The binder covers a surface made mostly of loops, with a few helix and strand residues, where nonpolar side chains lie among polar and charged ones. This surface belongs to 2-dehydro-3-deoxy-6-phosphogalactonate aldolase from Bacillota, and the binder is a nanobody (VHH) of 117 residues.

Target sequence: MKDFSKVTVILRGYNYDETRTVMEALVQSNIRAVEITLNTEGALEIIEKISKEYGDRVSVGAGTVKNLDDAKKAIKAGATFILTPIVVEKEVIDECKKNNVVSVVGAMSPTEVWWCYENGADIVKVFPAKSCGTSYIKDIKAPLGNIPIMAVGGVSKDNAKEFIKNGADYLGIGSSLFNKEDIVNKDIESLVKTLKELEKEIE

Starting nanobody: EVQLVESGGGLVQPGGSLRLSCAASGGIGSDDFMGWFRQAPGKEREFVAAILWGRGYTAYADSVKGRFTISADNSKNTAYLQMNSLKPEDTAVYYCAKLDAGYYTDWGQGTLVTVSS

Every structure and binding outcome here is predicted, not measured. Residues are numbered sequentially along each chain, not by an antibody scheme. Each mutant is made from the best design so far, called the template, and compared with it. The first template is the starting nanobody, which has no reliable placement on the target.

Briefly: what does A101W, in the binder's CDR3, do to predicted binding?

Result: It impairs predicted binding. The replacement swaps a methyl group for a bulky indole, but neither version settles convincingly on the target, so there are no contacts to explain the decline. A101 stays.

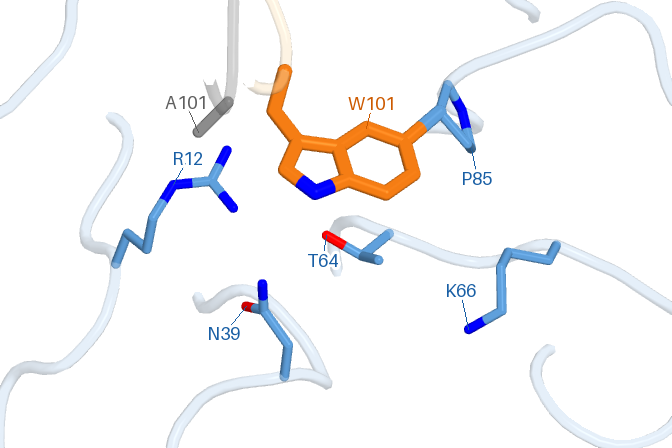
A101W is shown with target R12, N39, T64, K66 and P85, the old side chain in gray, the new one in orange and the target residues in blue. Only one of the repeated predictions is pictured each time, with dashes for its possible hydrogen bonds; only those that persist from model to model count as bonds in the text.

Does Y104D, also in CDR3, weaken predicted binding?

Result: No, it is predicted to strengthen it, and Y104D enters the template. With a small acid in place of the aromatic ring, the nanobody now takes up a defined position on the target. D104 itself has no consistent partner at this stage, so its contacts do not explain the gain.

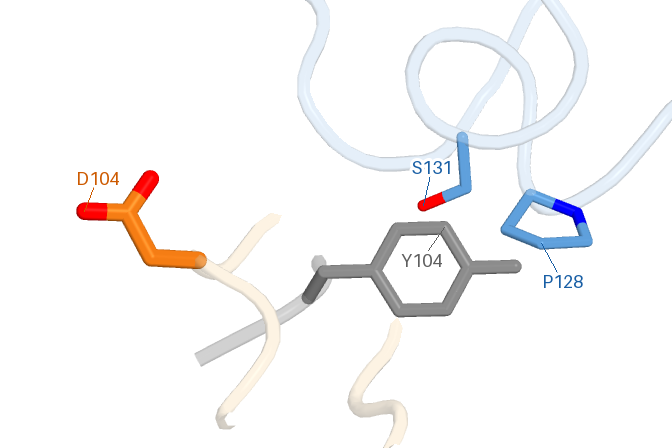
Y104D is shown with target P128 and S131.

With F33M in CDR1, is the binder expected to become less sticky toward the target?

Result: Yes, it is expected to be less sticky. Binder F33 rests against a nonpolar patch formed by target P85, I86, M108 and F127. Methionine reaches all but P85, and binder Y57 loses its hydrogen bonds to target E112 and the V87 backbone. A flexible chain may support this region less well than a rigid ring.

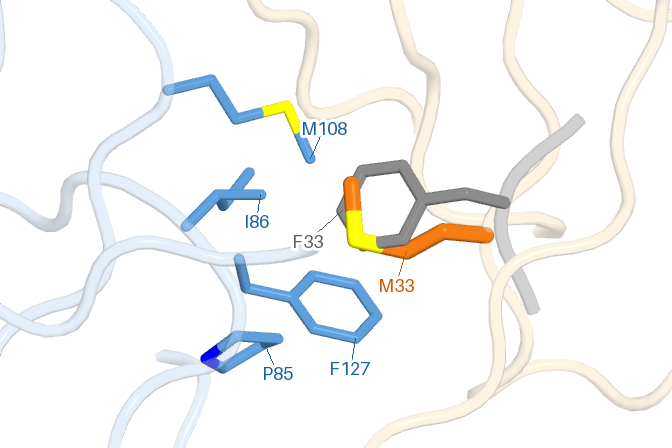
F33M is shown with target P85, I86, M108 and F127.

True or false: the CDR1 mutant D31N is predicted to bind less tightly than the template.

Result: True, its predicted binding is less tight. Binder D31 hydrogen-bonds to target N39, lies against N39 and T64, and forms a salt bridge with K66. Neutral asparagine stays against T64 but loses N39 and offers K66 only a hydrogen bond. Binder Y57 also loses its bond to the target's V87 backbone. Since the two side chains have similar shapes, the charge probably matters.

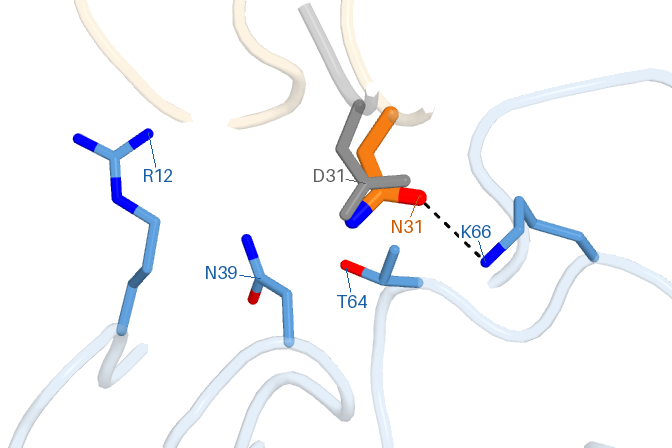
D31N is shown with target R12, N39, T64 and K66.

Does F33R impair the modelled binding of this nanobody to the target?

Result: Yes, modelled binding is severely impaired. The ring that meets target P85, I86, M108 and F127 gives way to a charged side chain, and the nanobody can no longer be placed reliably. The likely cause is the cost of stripping water from a charge against a nonpolar surface.

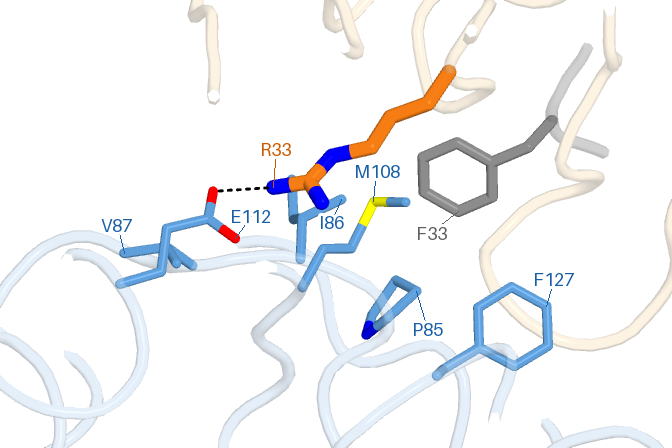
F33R is shown with target P85, I86, V87, M108, E112 and F127.

Does T105Y, in CDR3, bring about stronger predicted binding than the template's?

Result: No, predicted binding weakens. Binder T105 only grazes target S131, whereas tyrosine lies against G153 and hydrogen-bonds to its backbone. Binder D31 and D100 also gain contact with target K66 and R12, respectively. However, D31 lets go of target N39, and binder W107 leaves S131. Those losses appear to outweigh the additions.

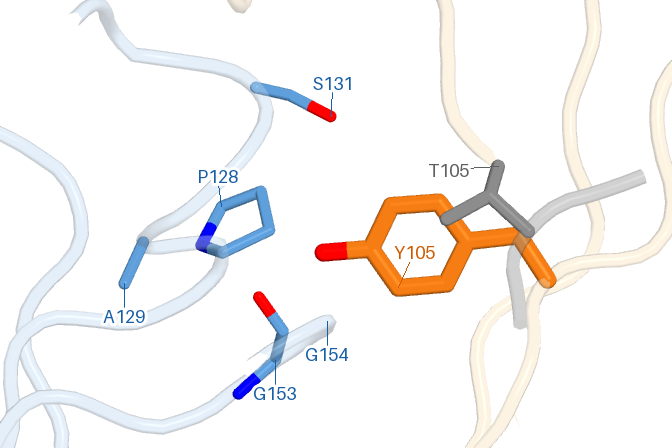
T105Y is shown with target P128, A129, S131, G153 and G154.

Briefly: what does R55L, in CDR2, do to predicted binding?

Result: It greatly improves predicted binding, and the template becomes Y104D+R55L. Binder R55 presses against target K66, holding positive charges close together. Leucine is neutral and merely brushes target I86. With so little new contact, the gain most plausibly comes from removing the repulsion.

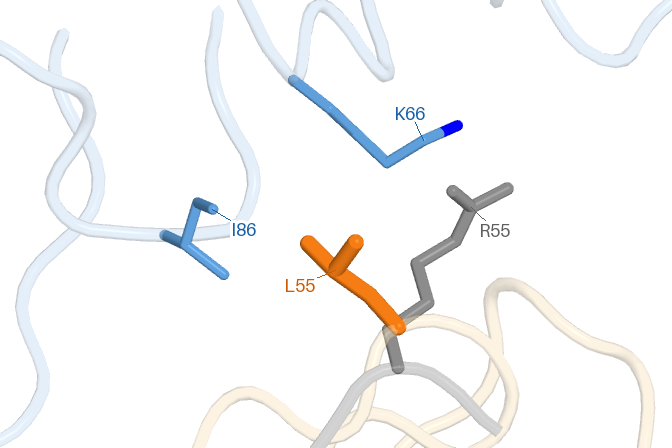
R55L is shown with target K66 and I86.

Does Y57F, in CDR2, weaken computed binding?

Result: Yes, computed binding is weaker. Binder Y57 lays its ring on target I86 and hydrogen-bonds to E112 and the V87 backbone. Phenylalanine keeps the ring contact but makes neither bond, which suggests that the hydroxyl is valuable. Elsewhere, binder L55 comes against target K66, and binder D31 parts from target T64.

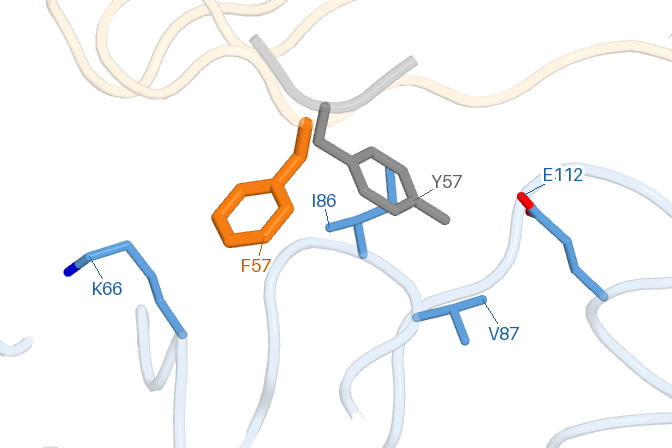
Y57F is shown with target K66, I86, V87 and E112.

With F33R on the template that now carries L55, is the binder expected to become less sticky?

Result: Yes, it is expected to be far less sticky. This time the complex holds together: arginine stays against target M108 and F127 and hydrogen-bonds to the P85 backbone, but lacks the ring's nonpolar contact with P85 and I86. Binder Y57 and D62 lose their bonds to the target backbone at V87 and T111, and binder D31 leaves target T64. A new hydrogen bond seems poor compensation for putting a charge here.

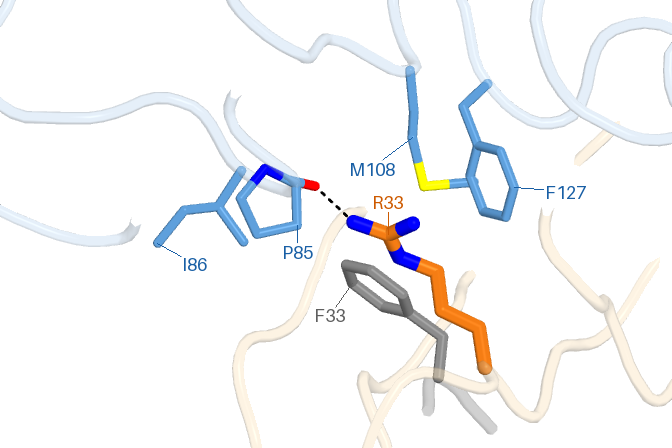
F33R is shown with target P85, I86, M108 and F127.

True or false: the CDR2 mutant A50Y is predicted to bind less tightly than the template.

Result: True, the prediction is for looser binding. Alanine and tyrosine both touch target M108, but with tyrosine present, binder F33 and A59 no longer do, and binder Y57 loses its bond to the target's V87 backbone. The large ring probably crowds neighbours that alanine leaves room for.

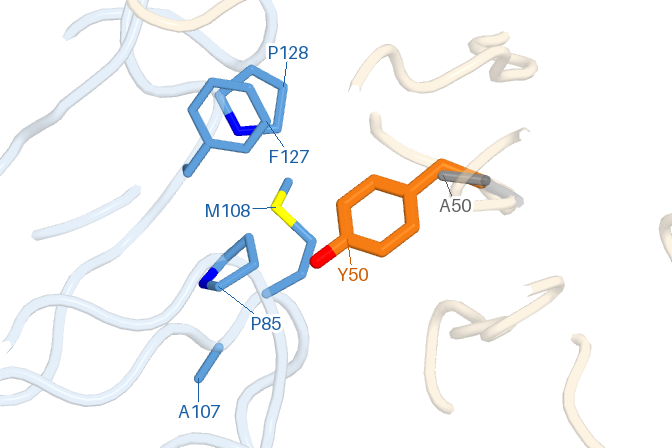
A50Y is shown with target P85, A107, M108, F127 and P128.

Does Y57E impair modelled binding to the target?

Result: Yes, modelled binding is badly impaired. Glutamate still touches target I86 but loses tyrosine's bonds to V87 and E112. Binder D31 also loses target T64 and its salt bridge to K66, while binder L55 gains contact with K66. The drop exceeds that of Y57F, perhaps because this replacement also removes the ring and puts an acid near the acidic E112.

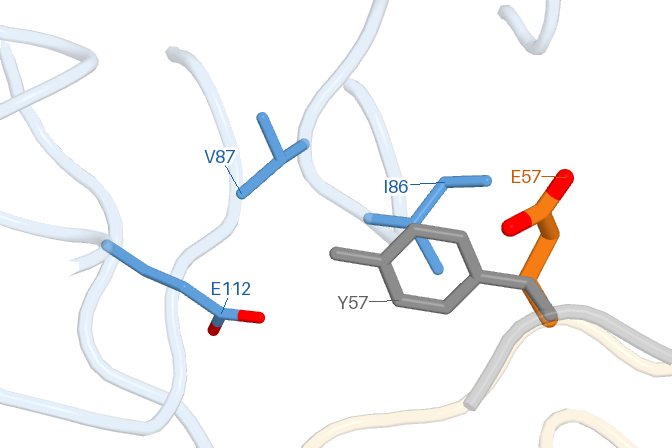
Y57E is shown with target I86, V87 and E112.

Does D31N bring about stronger predicted binding now that the template carries L55?

Result: No, predicted binding weakens. Asparagine remains against target N39 and T64, but the hydrogen bond to N39 and the salt bridge to K66 are gone, although binder L55 now touches K66. Aspartate is favored with either arginine or leucine at binder position 55, which suggests that it does more than offset that arginine's charge.

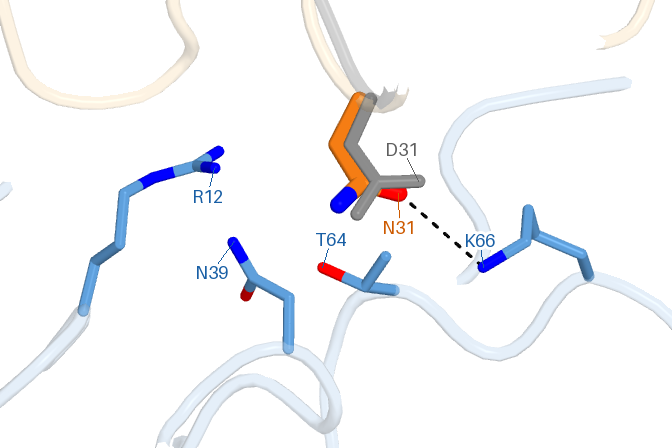
D31N is shown with target R12, N39, T64 and K66.

Briefly: what does G102L, in CDR3, do to predicted binding?

Result: It improves predicted binding, and the template becomes Y104D+R55L+G102L. Glycine has no side chain and only skims target G153, G174 and S176. Leucine settles against target I10 and R12, plausibly burying nonpolar surface on the isoleucine and along the arginine's carbon chain. Binder F37 also gains contact with target C132, while binder F33 gives up target I86.

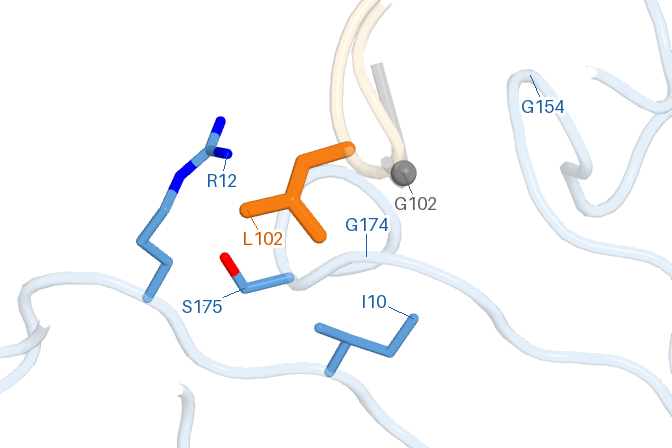
G102L is shown with target I10, R12, G154, G174 and S175.

Does Y57F weaken computed binding with L102 in the template?

Result: Yes, computed binding weakens here too. The ring stays on target I86, and the bonds to V87 and E112 again disappear. Binder F33 regains target I86 and binder A101 meets target F127, but this added nonpolar contact apparently cannot stand in for the hydroxyl's bonds.

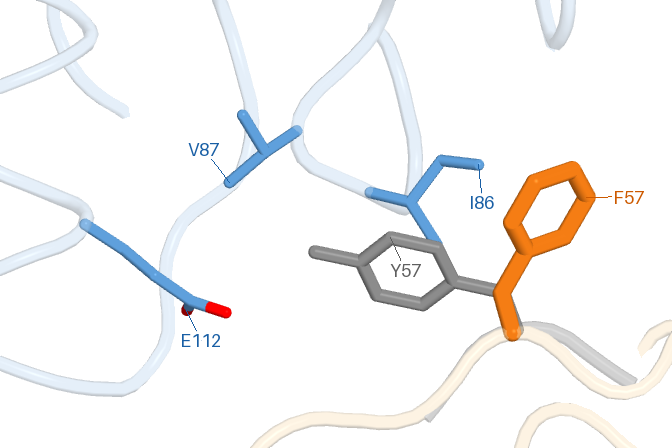
Y57F is shown with target I86, V87 and E112.

With Y103H in CDR3, is the binder expected to become less sticky toward the target?

Result: No, it is expected to be about equally sticky, and the template keeps Y103. Both rings make only glancing contact with target R12, so this position seems to contribute little. Binder A101 picks up target F127 without evident benefit.

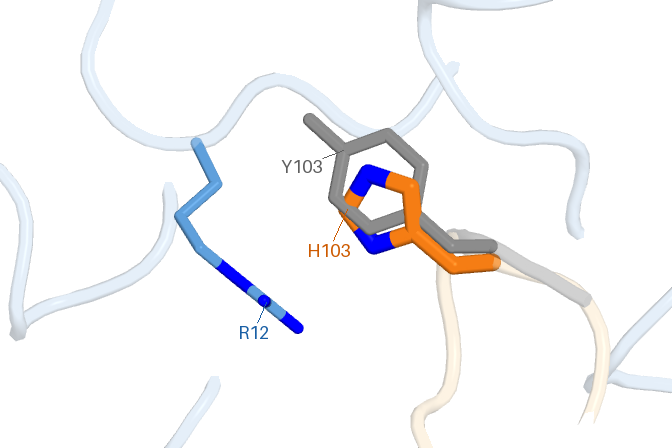
Y103H is shown with target R12.

True or false: the Y103D mutant is predicted to bind less tightly than the template.

Result: False; predicted binding is roughly equal, and the template is unchanged. Aspartate turns tyrosine's faint contact with target R12 into a salt bridge. The attraction may only repay the cost of drawing both charges away from water, so a new ion pair need not mean a better design.

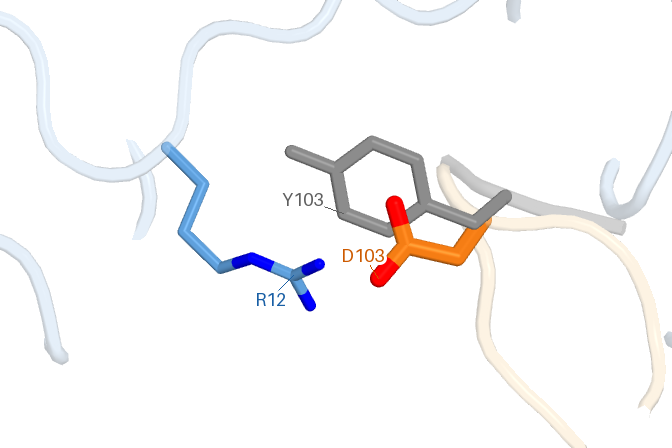
Y103D is shown with target R12.

Does F33I impair modelled binding to the target?

Result: Yes, modelled binding falls sharply. Isoleucine touches target P85, M108 and F127, just as phenylalanine does in this template. Binder Y57 loses its bond to target E112, and binder L55 meets target K66. These changes hardly explain so large a drop, but alongside the methionine and arginine mutants, the outcome suggests that the patch prefers a flat aromatic ring and that nonpolar character alone is not enough.

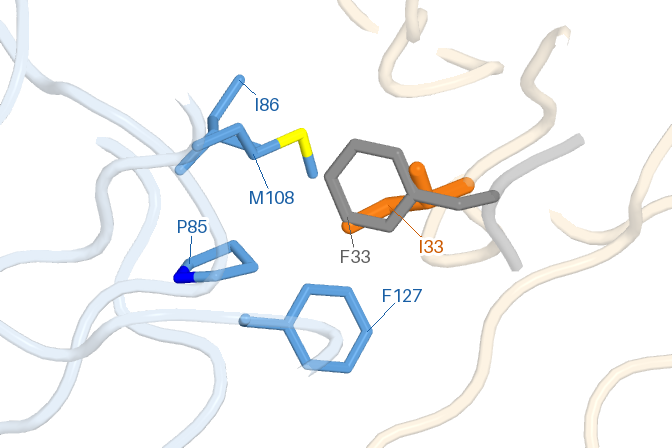
F33I is shown with target P85, I86, M108 and F127.

Does L52I, in CDR2, bring about stronger predicted binding than the template's?

Result: No, predicted binding weakens, and L52 stays. Leucine scarcely reaches target K66 and I86. Isoleucine sits against I86, and binder F33 returns there too, but binder F37 loses target C132. Branching nearer the backbone may shift how the nanobody sits, adding contact in one place at the expense of another.

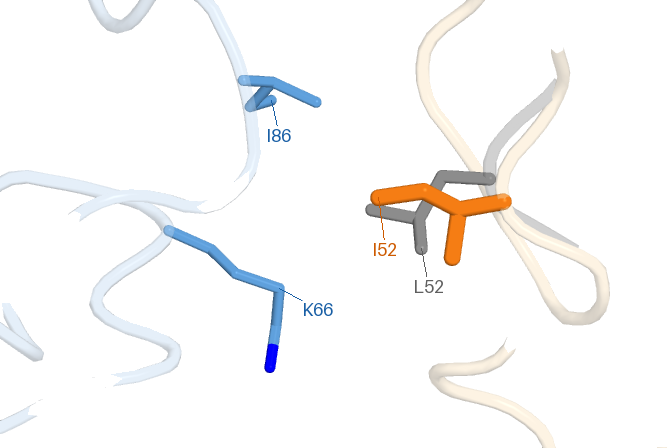
L52I is shown with target K66 and I86.

The best design overall is Y104D+R55L+G102L. It is predicted to bind far better than the starting nanobody, and its interface is modelled with confidence.

Final sequence: EVQLVESGGGLVQPGGSLRLSCAASGGIGSDDFMGWFRQAPGKEREFVAAILWGLGYTAYADSVKGRFTISADNSKNTAYLQMNSLKPEDTAVYYCAKLDALYDTDWGQGTLVTVSS

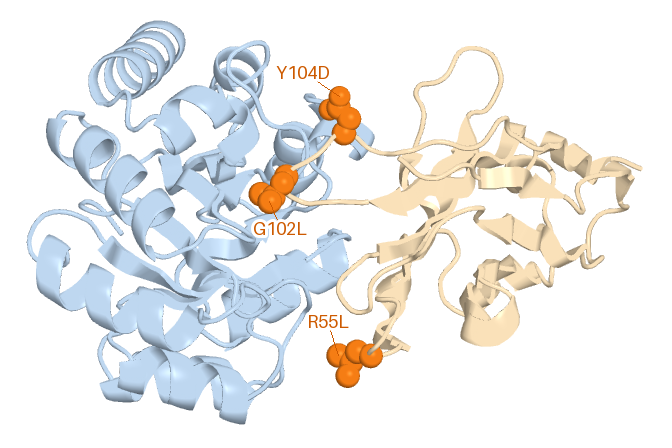
The whole final complex is shown with the target in pale blue, the binder in pale orange and the side chains that differ from the start as orange spheres.

Against this target, the predictions favor a nonpolar centre with well-matched polar groups around it. Binder position 33 does best with phenylalanine against target P85, M108 and F127, and position 50 with a small alanine beside M108. Position 57 favors tyrosine, whose ring covers target I86 while its hydroxyl reaches E112 and the V87 backbone. Near target K66, the preference is for aspartate at binder position 31 and a neutral leucine at 55.

In CDR3, the predictions favor leucine at 102, against target I10 and R12, and aspartate at 104, which forms a salt bridge with target K130 in the final model. Threonine suits position 105, where it ends up hydrogen-bonded to target S131, while 103 accepts tyrosine, histidine or aspartate about equally.

Other binder residues share the final interface but are untested by replacement. F47 and A59 lie against target M108, L99 against F127 and P128, F37 against S131 and C132, and W107 against S131. Binder D62 hydrogen-bonds to target T111, and binder D100 pairs with target R12.

The predictions argue against a positive charge at binder position 33 or 55, neutralizing D31, losing the ring of F33 or the hydroxyl of Y57, isoleucine at 52, and bulky aromatics at 50, 105 or, in the starting design, 101. On the whole, they favor keeping the existing hydrogen bonds and salt bridges over adding contact at their expense.